Designing an antibody Fv against a FeoC-like transcriptional regulator

The target is a FeoC-like transcriptional regulator from Pseudomonadota, and its sequence here may be one domain of the protein. The site spans the amino terminus, a nearby helix with the loop leading into it, and a cysteine-rich stretch further along. All complexes are computer models, and all binding outcomes are predictions drawn from them, not measurements.

Target sequence: MILSRLSDTLRQQRRASLDDLATALQAAPEALEAMLATLERKGRVRRLPAGSSCGKSCCACDPKRLQIYEWIEPSGSIS

Starting Fv: VH: QVQLQQSGPELVKPGASVKISCKASGYTFTSHDMSWVKQRPGEGPEWIGRINLRYDEISSTGKFKDKATLTADKSSNTAYIHLSSLTSEDSAVYFCARSEVFVGLDYWGQGTTLTVSS VL: DIQMTQSPASLSASVGEAVTITCRLSENVLDFLAWYQQKQGKSPQLLVYRASSLAEGVPSRFSGSGSGTQFSLKINSLQPEDFGTYYCQHFIIYPFTFGGGTKLEIK

Backbone model:
Amino acid sequence: MILSRLSDTLRQQRRASLDDLATALQAAPEALEAMLATLERKGRVRRLPAGSSCGKSCCACDPKRLQIYEWIEPSGSIS
Amino acid sequence: QVQLQQSGPELVKPGASVKISCKASGYTFTSHDMSWVKQRPGEGPEWIGRINLRYDEISSTGKFKDKATLTADKSSNTAYIHLSSLTSEDSAVYFCARSEVFVGLDYWGQGTTLTVSS
Amino acid sequence: DIQMTQSPASLSASVGEAVTITCRLSENVLDFLAWYQQKQGKSPQLLVYRASSLAEGVPSRFSGSGSGTQFSLKINSLQPEDFGTYYCQHFIIYPFTFGGGTKLEIK
């Protein structure tokens, strides 16, 4: 299931850019953005503020692909 | 008017290679991806892959990874598919199609018939 | 790969009737599903994108619905030009697979 794979990947990595997630999951970035919006509404991920360095050689990449998402652990868990 | 004009039909022998072209007009070439689709007679379409023309990223998996190579020449607004080590299983119509994930394959070329015959 | 099952595989109907074609998928694709019409000897043409949005120039007798793993294409008041083969396609993970098709014939 792609949605559970996205969740597991973020849980393991704690933080990832949209571009990193698209590569890891072999998924269209636009589709992942829609899924991340769903997880954000459910309180499972959050977007991190702008100011992350460009981890790729292309700093002219689409800003949405550089957006960092962070996993939010369920209530009662420590990560 | 968006148009995708493909190169003409190909008749080739097994083991050969072929390069099919798709010339785009009527839009900014790098604003969309270009996808390639195979369709054998009497069968449904089969997605081969896409090339992101802005960043030159290729997304092609499964059985086409070693069969097909997707390229583009941005100066001529032309996308290409190179098919190698041809067999009779490669005989089909090959389509290029402009693609965008939120829209799908919104404009298609006329198709290029490839016949691989001994 | 996401498996896509269209039903029915073929369908006969009369002009003026309403028909419904379904597409079932092995995984949730949200609304990232498109429908195409292909007439014999021609390229496919986009009818519906994002499950329910009509492509430019497509008559309002066409409508798409569904989300997740089950989608439908409905044609109200069937016209002679609507006969052909219909395909669904998803756009979530590679490869972007197509359904097996539904052939719509005149009765």

Numbering runs sequentially along each chain. Binder residues are marked VH or VL, and unmarked residues belong to the target. Each variant is built on and compared with the template, the best design so far.

The first variant combines VH Y55D with VL F32L/F91V/I93Q. VH Y55, in CDR-H2, rests on C61 and hydrogen-bonds to the D62 backbone. VL F32 covers A31 and A34, VL F91 grazes A28 and A31, and VL I93 lies against I2 and A27. The result is a large predicted loss, with no reliable pose. Removing three aromatic rings and making a hydrophobic contact polar probably costs too much packing, though no single replacement can be blamed.

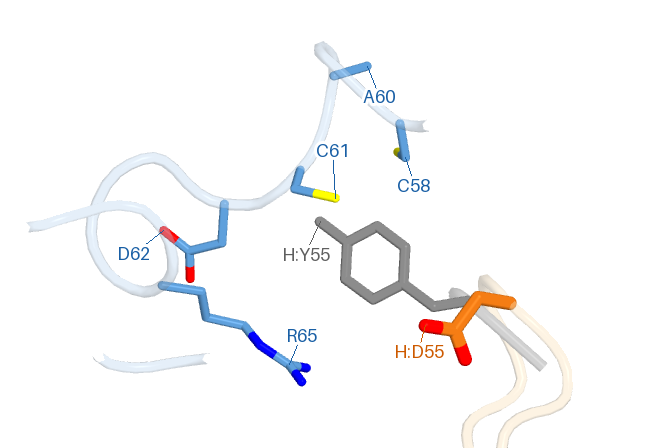
VH Y55D laid onto the earlier pose near target C61 and D62, with the old side chain gray, the new one orange and target residues blue. Each close-up shows one of several predicted models, with close polar atoms joined by dashes; the description keeps to bonds found in a majority of the models.

VL E27R reverses a CDR-L1 charge that only brushes M1 and I2. It comes out far behind in the prediction and has no dependable placement. Such light contact explains little, but the target's amino terminus may repel arginine.

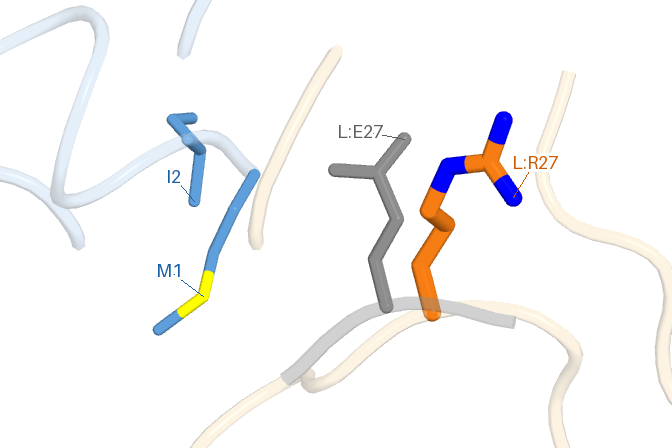
VL E27R beside target M1 and I2.

VL E27S replaces the same glutamate, near M1 and I2, with a small neutral residue. The modelled interface deteriorates, and the pose is again uncertain. Neutralizing the charge costs less than reversing it, which suggests an electrostatic role for the glutamate.

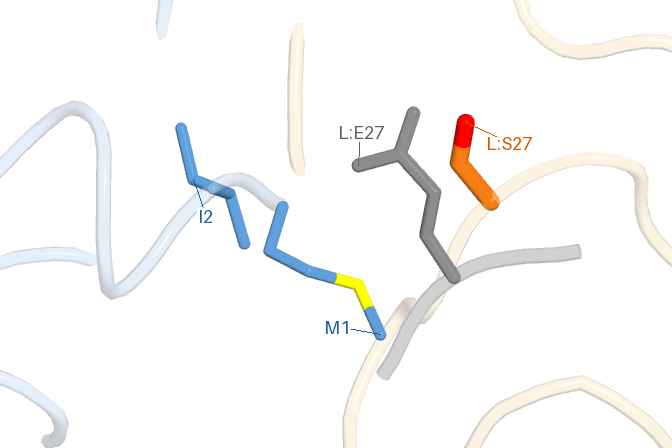
VL E27S with target M1 and I2.

VL E27I/L30F changes that glutamate along with the leucine that contacts M35. A predicted loss follows, without a trustworthy pose. The missing charge could account for it, so the effect of the phenylalanine remains unknown.

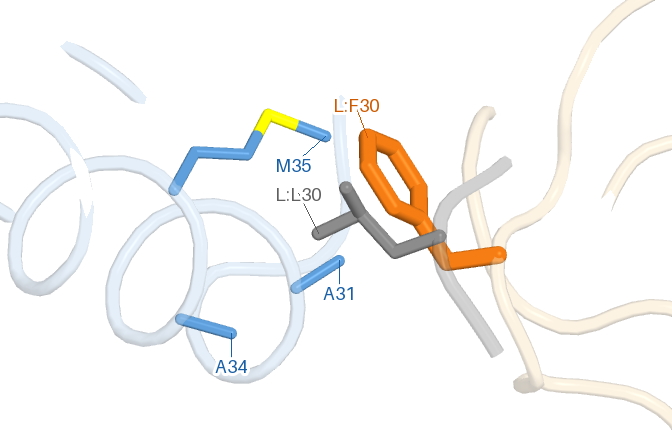
VL L30F near target A31, A34 and M35.

VH V101P with VL I93L alters both third loops, where the valine meets A28 and E30 and the isoleucine meets I2 and A27. This variant comes out ahead in the prediction and becomes the template. The leucine keeps both partners, while the proline only skims E30. The contacts do not explain the gain, although proline may stiffen CDR-H3 or leucine may fit more comfortably.

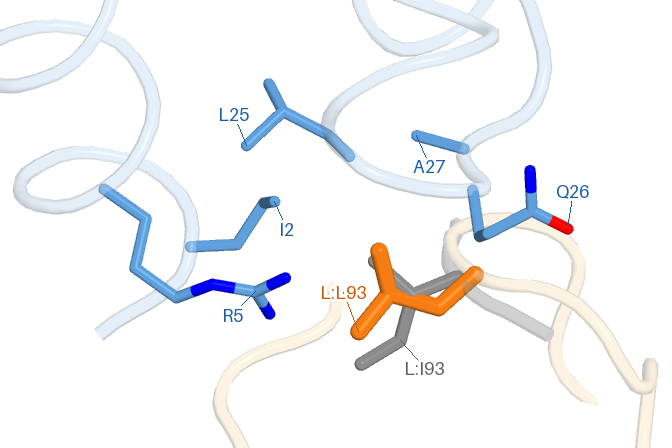
VL I93L among target I2, L25, Q26 and A27.

Next, VH R50T/P101R is joined to VL F91V/L93V. VH R50 forms a salt bridge with E30, which VH P101 touches lightly. VL F91 grazes A28 and A31, and VL L93 contacts I2 and A27. The predicted loss is large, and no pose can be trusted. The missing salt bridge is a plausible cause, though it is not isolated here.

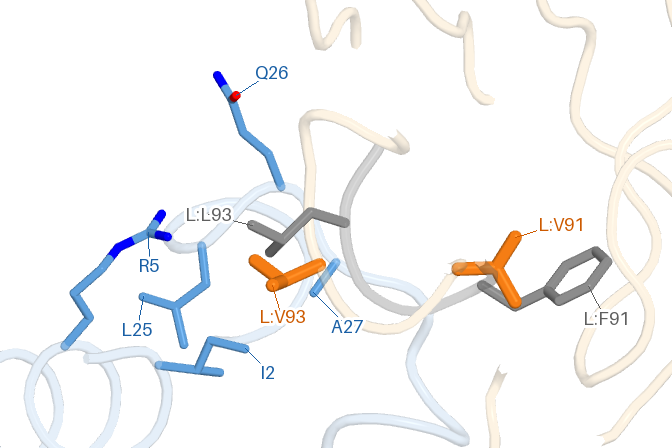
VL L93V and VL F91V, with target I2, R5, L25, Q26 and A27.

VH F102S removes a CDR-H3 ring that lies against E30. The variant falls behind in the prediction. Serine still reaches E30, but the salt bridge from VH R50 disappears, VL Y94 leaves A27 and VH Y55 shifts toward R65. A large side chain here may help hold the surrounding interface in register.

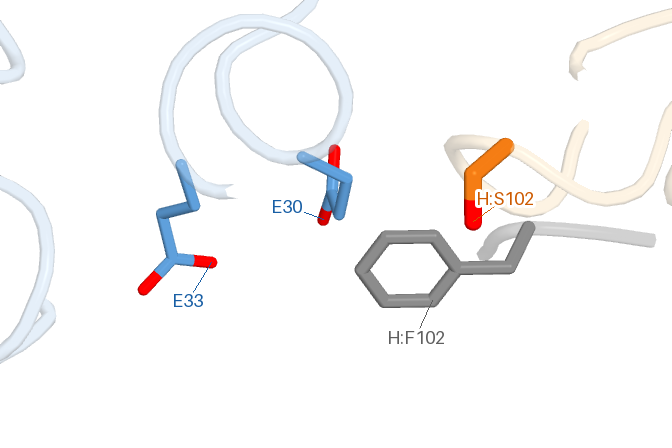
VH F102S beside target E30 and E33.

VH E57Y replaces a CDR-H2 glutamate that is salt-bridged to R65. The modelled interface improves, and the tyrosine is carried forward. Its ring lies against R65, probably offering the long arginine a broad surface that is worth more than an exposed ion pair.

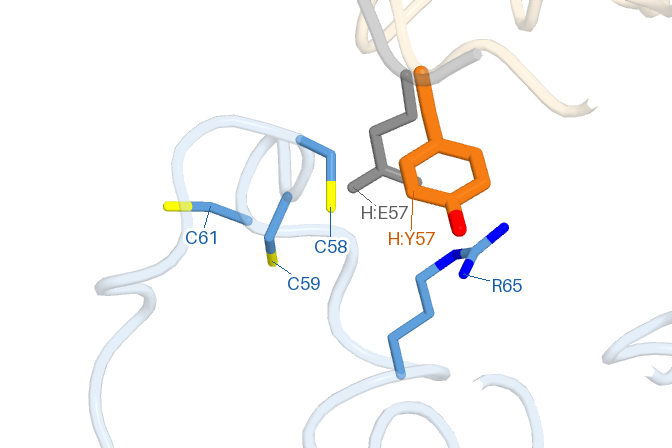
VH E57Y near target C59, C61 and R65.

VH R50E reverses the charge of the arginine paired with E30. The prediction shows a large loss. The glutamate finds no lasting target contact, and VL I92 loses M35. This single replacement points to the salt bridge as an anchor, though repulsion from E30 probably adds to the cost.

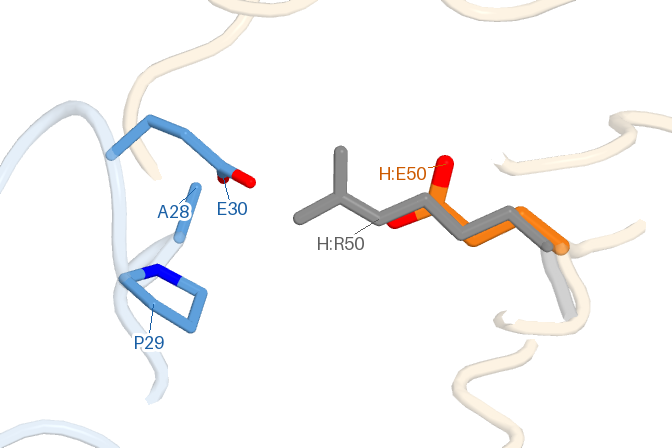
VH R50E with target A28, P29 and E30.

VL I92M/Y94F changes two CDR-L3 residues. The isoleucine contacts I2 and M35, the tyrosine lies along Q26, A27 and A28, and their backbones hydrogen-bond to A28 and Q26 respectively. Predicted binding is essentially unchanged, so the template stays. Both backbone bonds survive, methionine keeps the same partners, and phenylalanine trades packing against Q26 for P29. Main-chain pairing probably makes this loop tolerant of similar hydrophobic side chains.

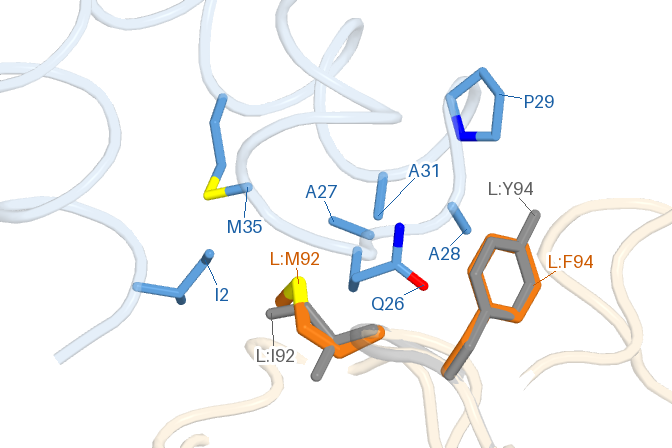
VL I92M/Y94F along target Q26 to P29, with I2 and M35.

VH Y55D now appears alone, at a point when the tyrosine spans A60, C61, D62 and P63. The modelled interface deteriorates. Aspartate makes only faint contact with A60, so it probably lacks the area to cover this stretch, and it may also be unwelcome near D62.

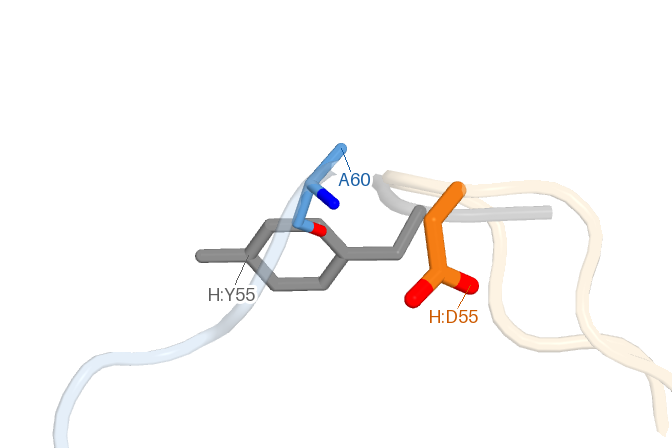
VH Y55D near target A60, with the old binder laid onto the new pose.

Another variant pairs VH Y57E with VL V29A/F32Y/Y94F. VH Y57 rests on R65, VL V29 has no stable target contact, VL F32 meets A31, and VL Y94 follows Q26 to A28. It ends up far behind in the prediction. The glutamate regains its R65 salt bridge and bonds to the D62 backbone, VL Y32 keeps A31, and VL F94 shifts toward P29. Undoing the earlier tyrosine gain likely contributes, and shrinking VL V29 may weaken the support under CDR-L1.

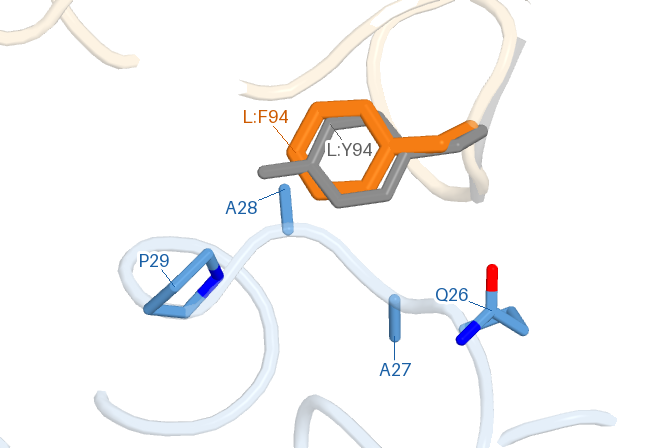
VL Y94F against target Q26, A27, A28 and P29.

VH L53P/S99Y/E100Q/F102R changes one residue in CDR-H2 and three in CDR-H3. Of the four, only the phenylalanine has a steady target contact, with E30. The outcome is a predicted gain, and all four enter the template. VH Y99 now lies against E30 and hydrogen-bonds to it, and VH R102 keeps the E30 contact without a salt bridge. VH P53 and VH Q100 make no steady contact. The new hydrogen bond and a more positive loop near E30 could both help, but the credit cannot be divided.

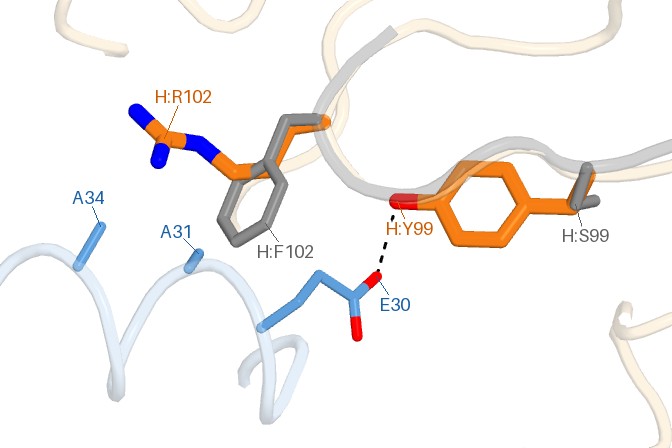
VH S99Y/F102R near target E30, A31 and A34.

VH P101H with VL L93V revisits the proline against E30 and the leucine against I2 and A27. The prediction is about level, and neither replacement is kept. Both new residues retain those contacts, although VH R50 now sits near the like-charged R65. The two positions appear to allow some variety, making VL L93V a less likely cause of the earlier loss that included it.

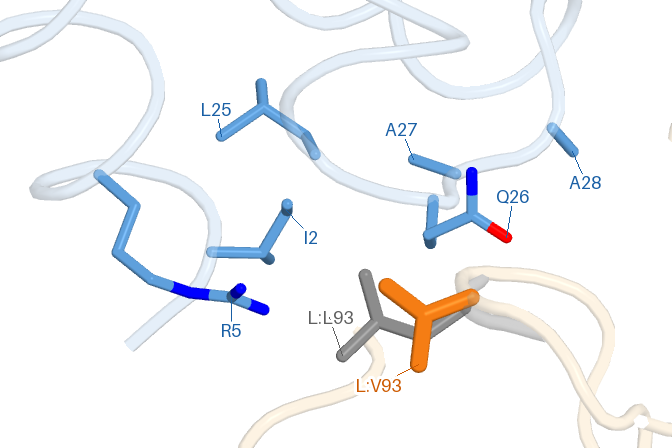
VL L93V beside target I2, Q26, A27 and A28.

In VL E27D/N28F/L93A/F96R, the first two original residues contact M1, the leucine contacts I2 and A27, and the phenylalanine covers A28. The modelled interface deteriorates sharply. VL D27 keeps M1 and bonds to the I2 backbone, but VL F28 and VL A93 make only glancing contacts. VL R96 forms a salt bridge with E30, while VH R50 loses its own and lies near R65. The variant seems to give up hydrophobic packing merely to exchange one salt bridge for another.

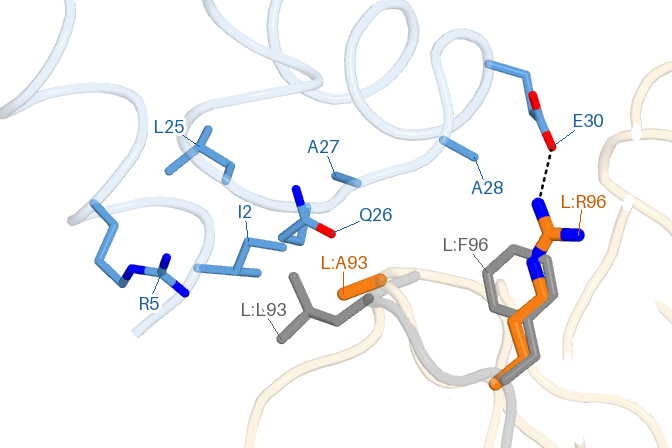
VL L93A/F96R with target I2, A27, A28 and E30.

VL F32Y adds a hydroxyl to the ring that meets A31. There is no appreciable predicted change, and the template keeps phenylalanine. Tyrosine makes the same contact, suggesting that the hydroxyl adds little on this nonpolar face.

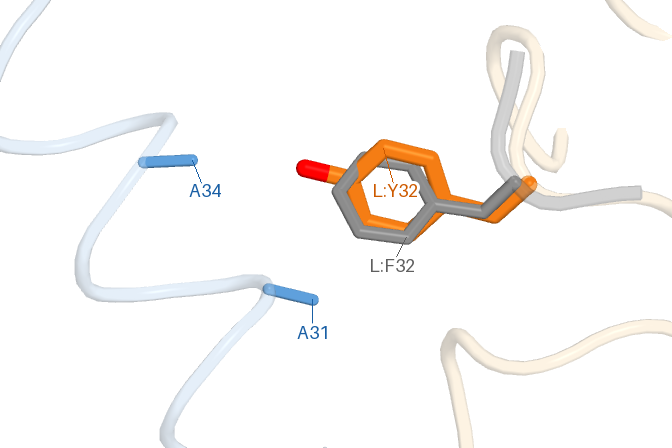
VL F32Y beside target A31 and A34.

The best design overall carries VH L53P/E57Y/S99Y/E100Q/V101P/F102R and VL I93L. It comes out far ahead of the starting Fv in the prediction, with a confidently modelled interface.

Final Fv: VH: QVQLQQSGPELVKPGASVKISCKASGYTFTSHDMSWVKQRPGEGPEWIGRINPRYDYISSTGKFKDKATLTADKSSNTAYIHLSSLTSEDSAVYFCARYQPRVGLDYWGQGTTLTVSS VL: DIQMTQSPASLSASVGEAVTITCRLSENVLDFLAWYQQKQGKSPQLLVYRASSLAEGVPSRFSGSGSGTQFSLKINSLQPEDFGTYYCQHFILYPFTFGGGTKLEIK

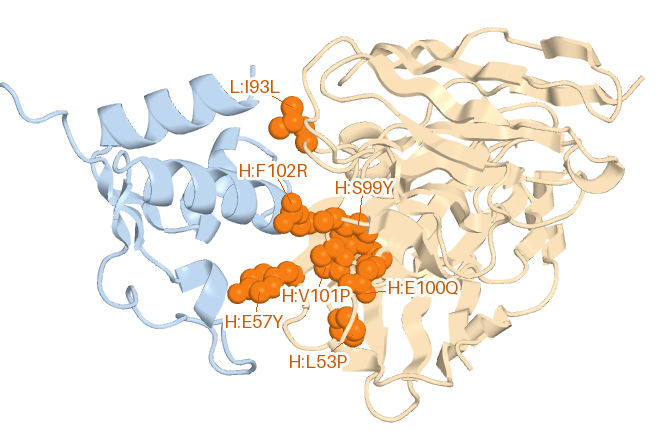
The final complex, with the target pale blue, the binder pale orange and side chains that differ from the start as orange spheres.

The predictions favor a binder built around target E30. It needs the salt bridge from VH R50, and the best model adds a hydrogen-bonding tyrosine at VH 99 and a large side chain at VH 102. Along A60 to R65, the models prefer tyrosines at VH 55 and VH 57 to acidic residues, even one that pairs with R65.

On the VL side, the favored arrangement has VL 92 and VL 94 pairing through their backbones with A28 and Q26. Hydrophobic side chains at VL 92 and VL 93 cover I2, A27 and M35, while aromatic rings at VL 32, VL 94 and VL 96 cover the alanine-rich surface. Conservative replacements at VL 32 and VL 92 to 94 appear tolerated. Glutamate is preferred at VL 27 despite its light contact. The predictions argue against removing that charge, reversing the one at VH 50, shrinking VH 102 to serine, or stripping several hydrophobic contacts at once.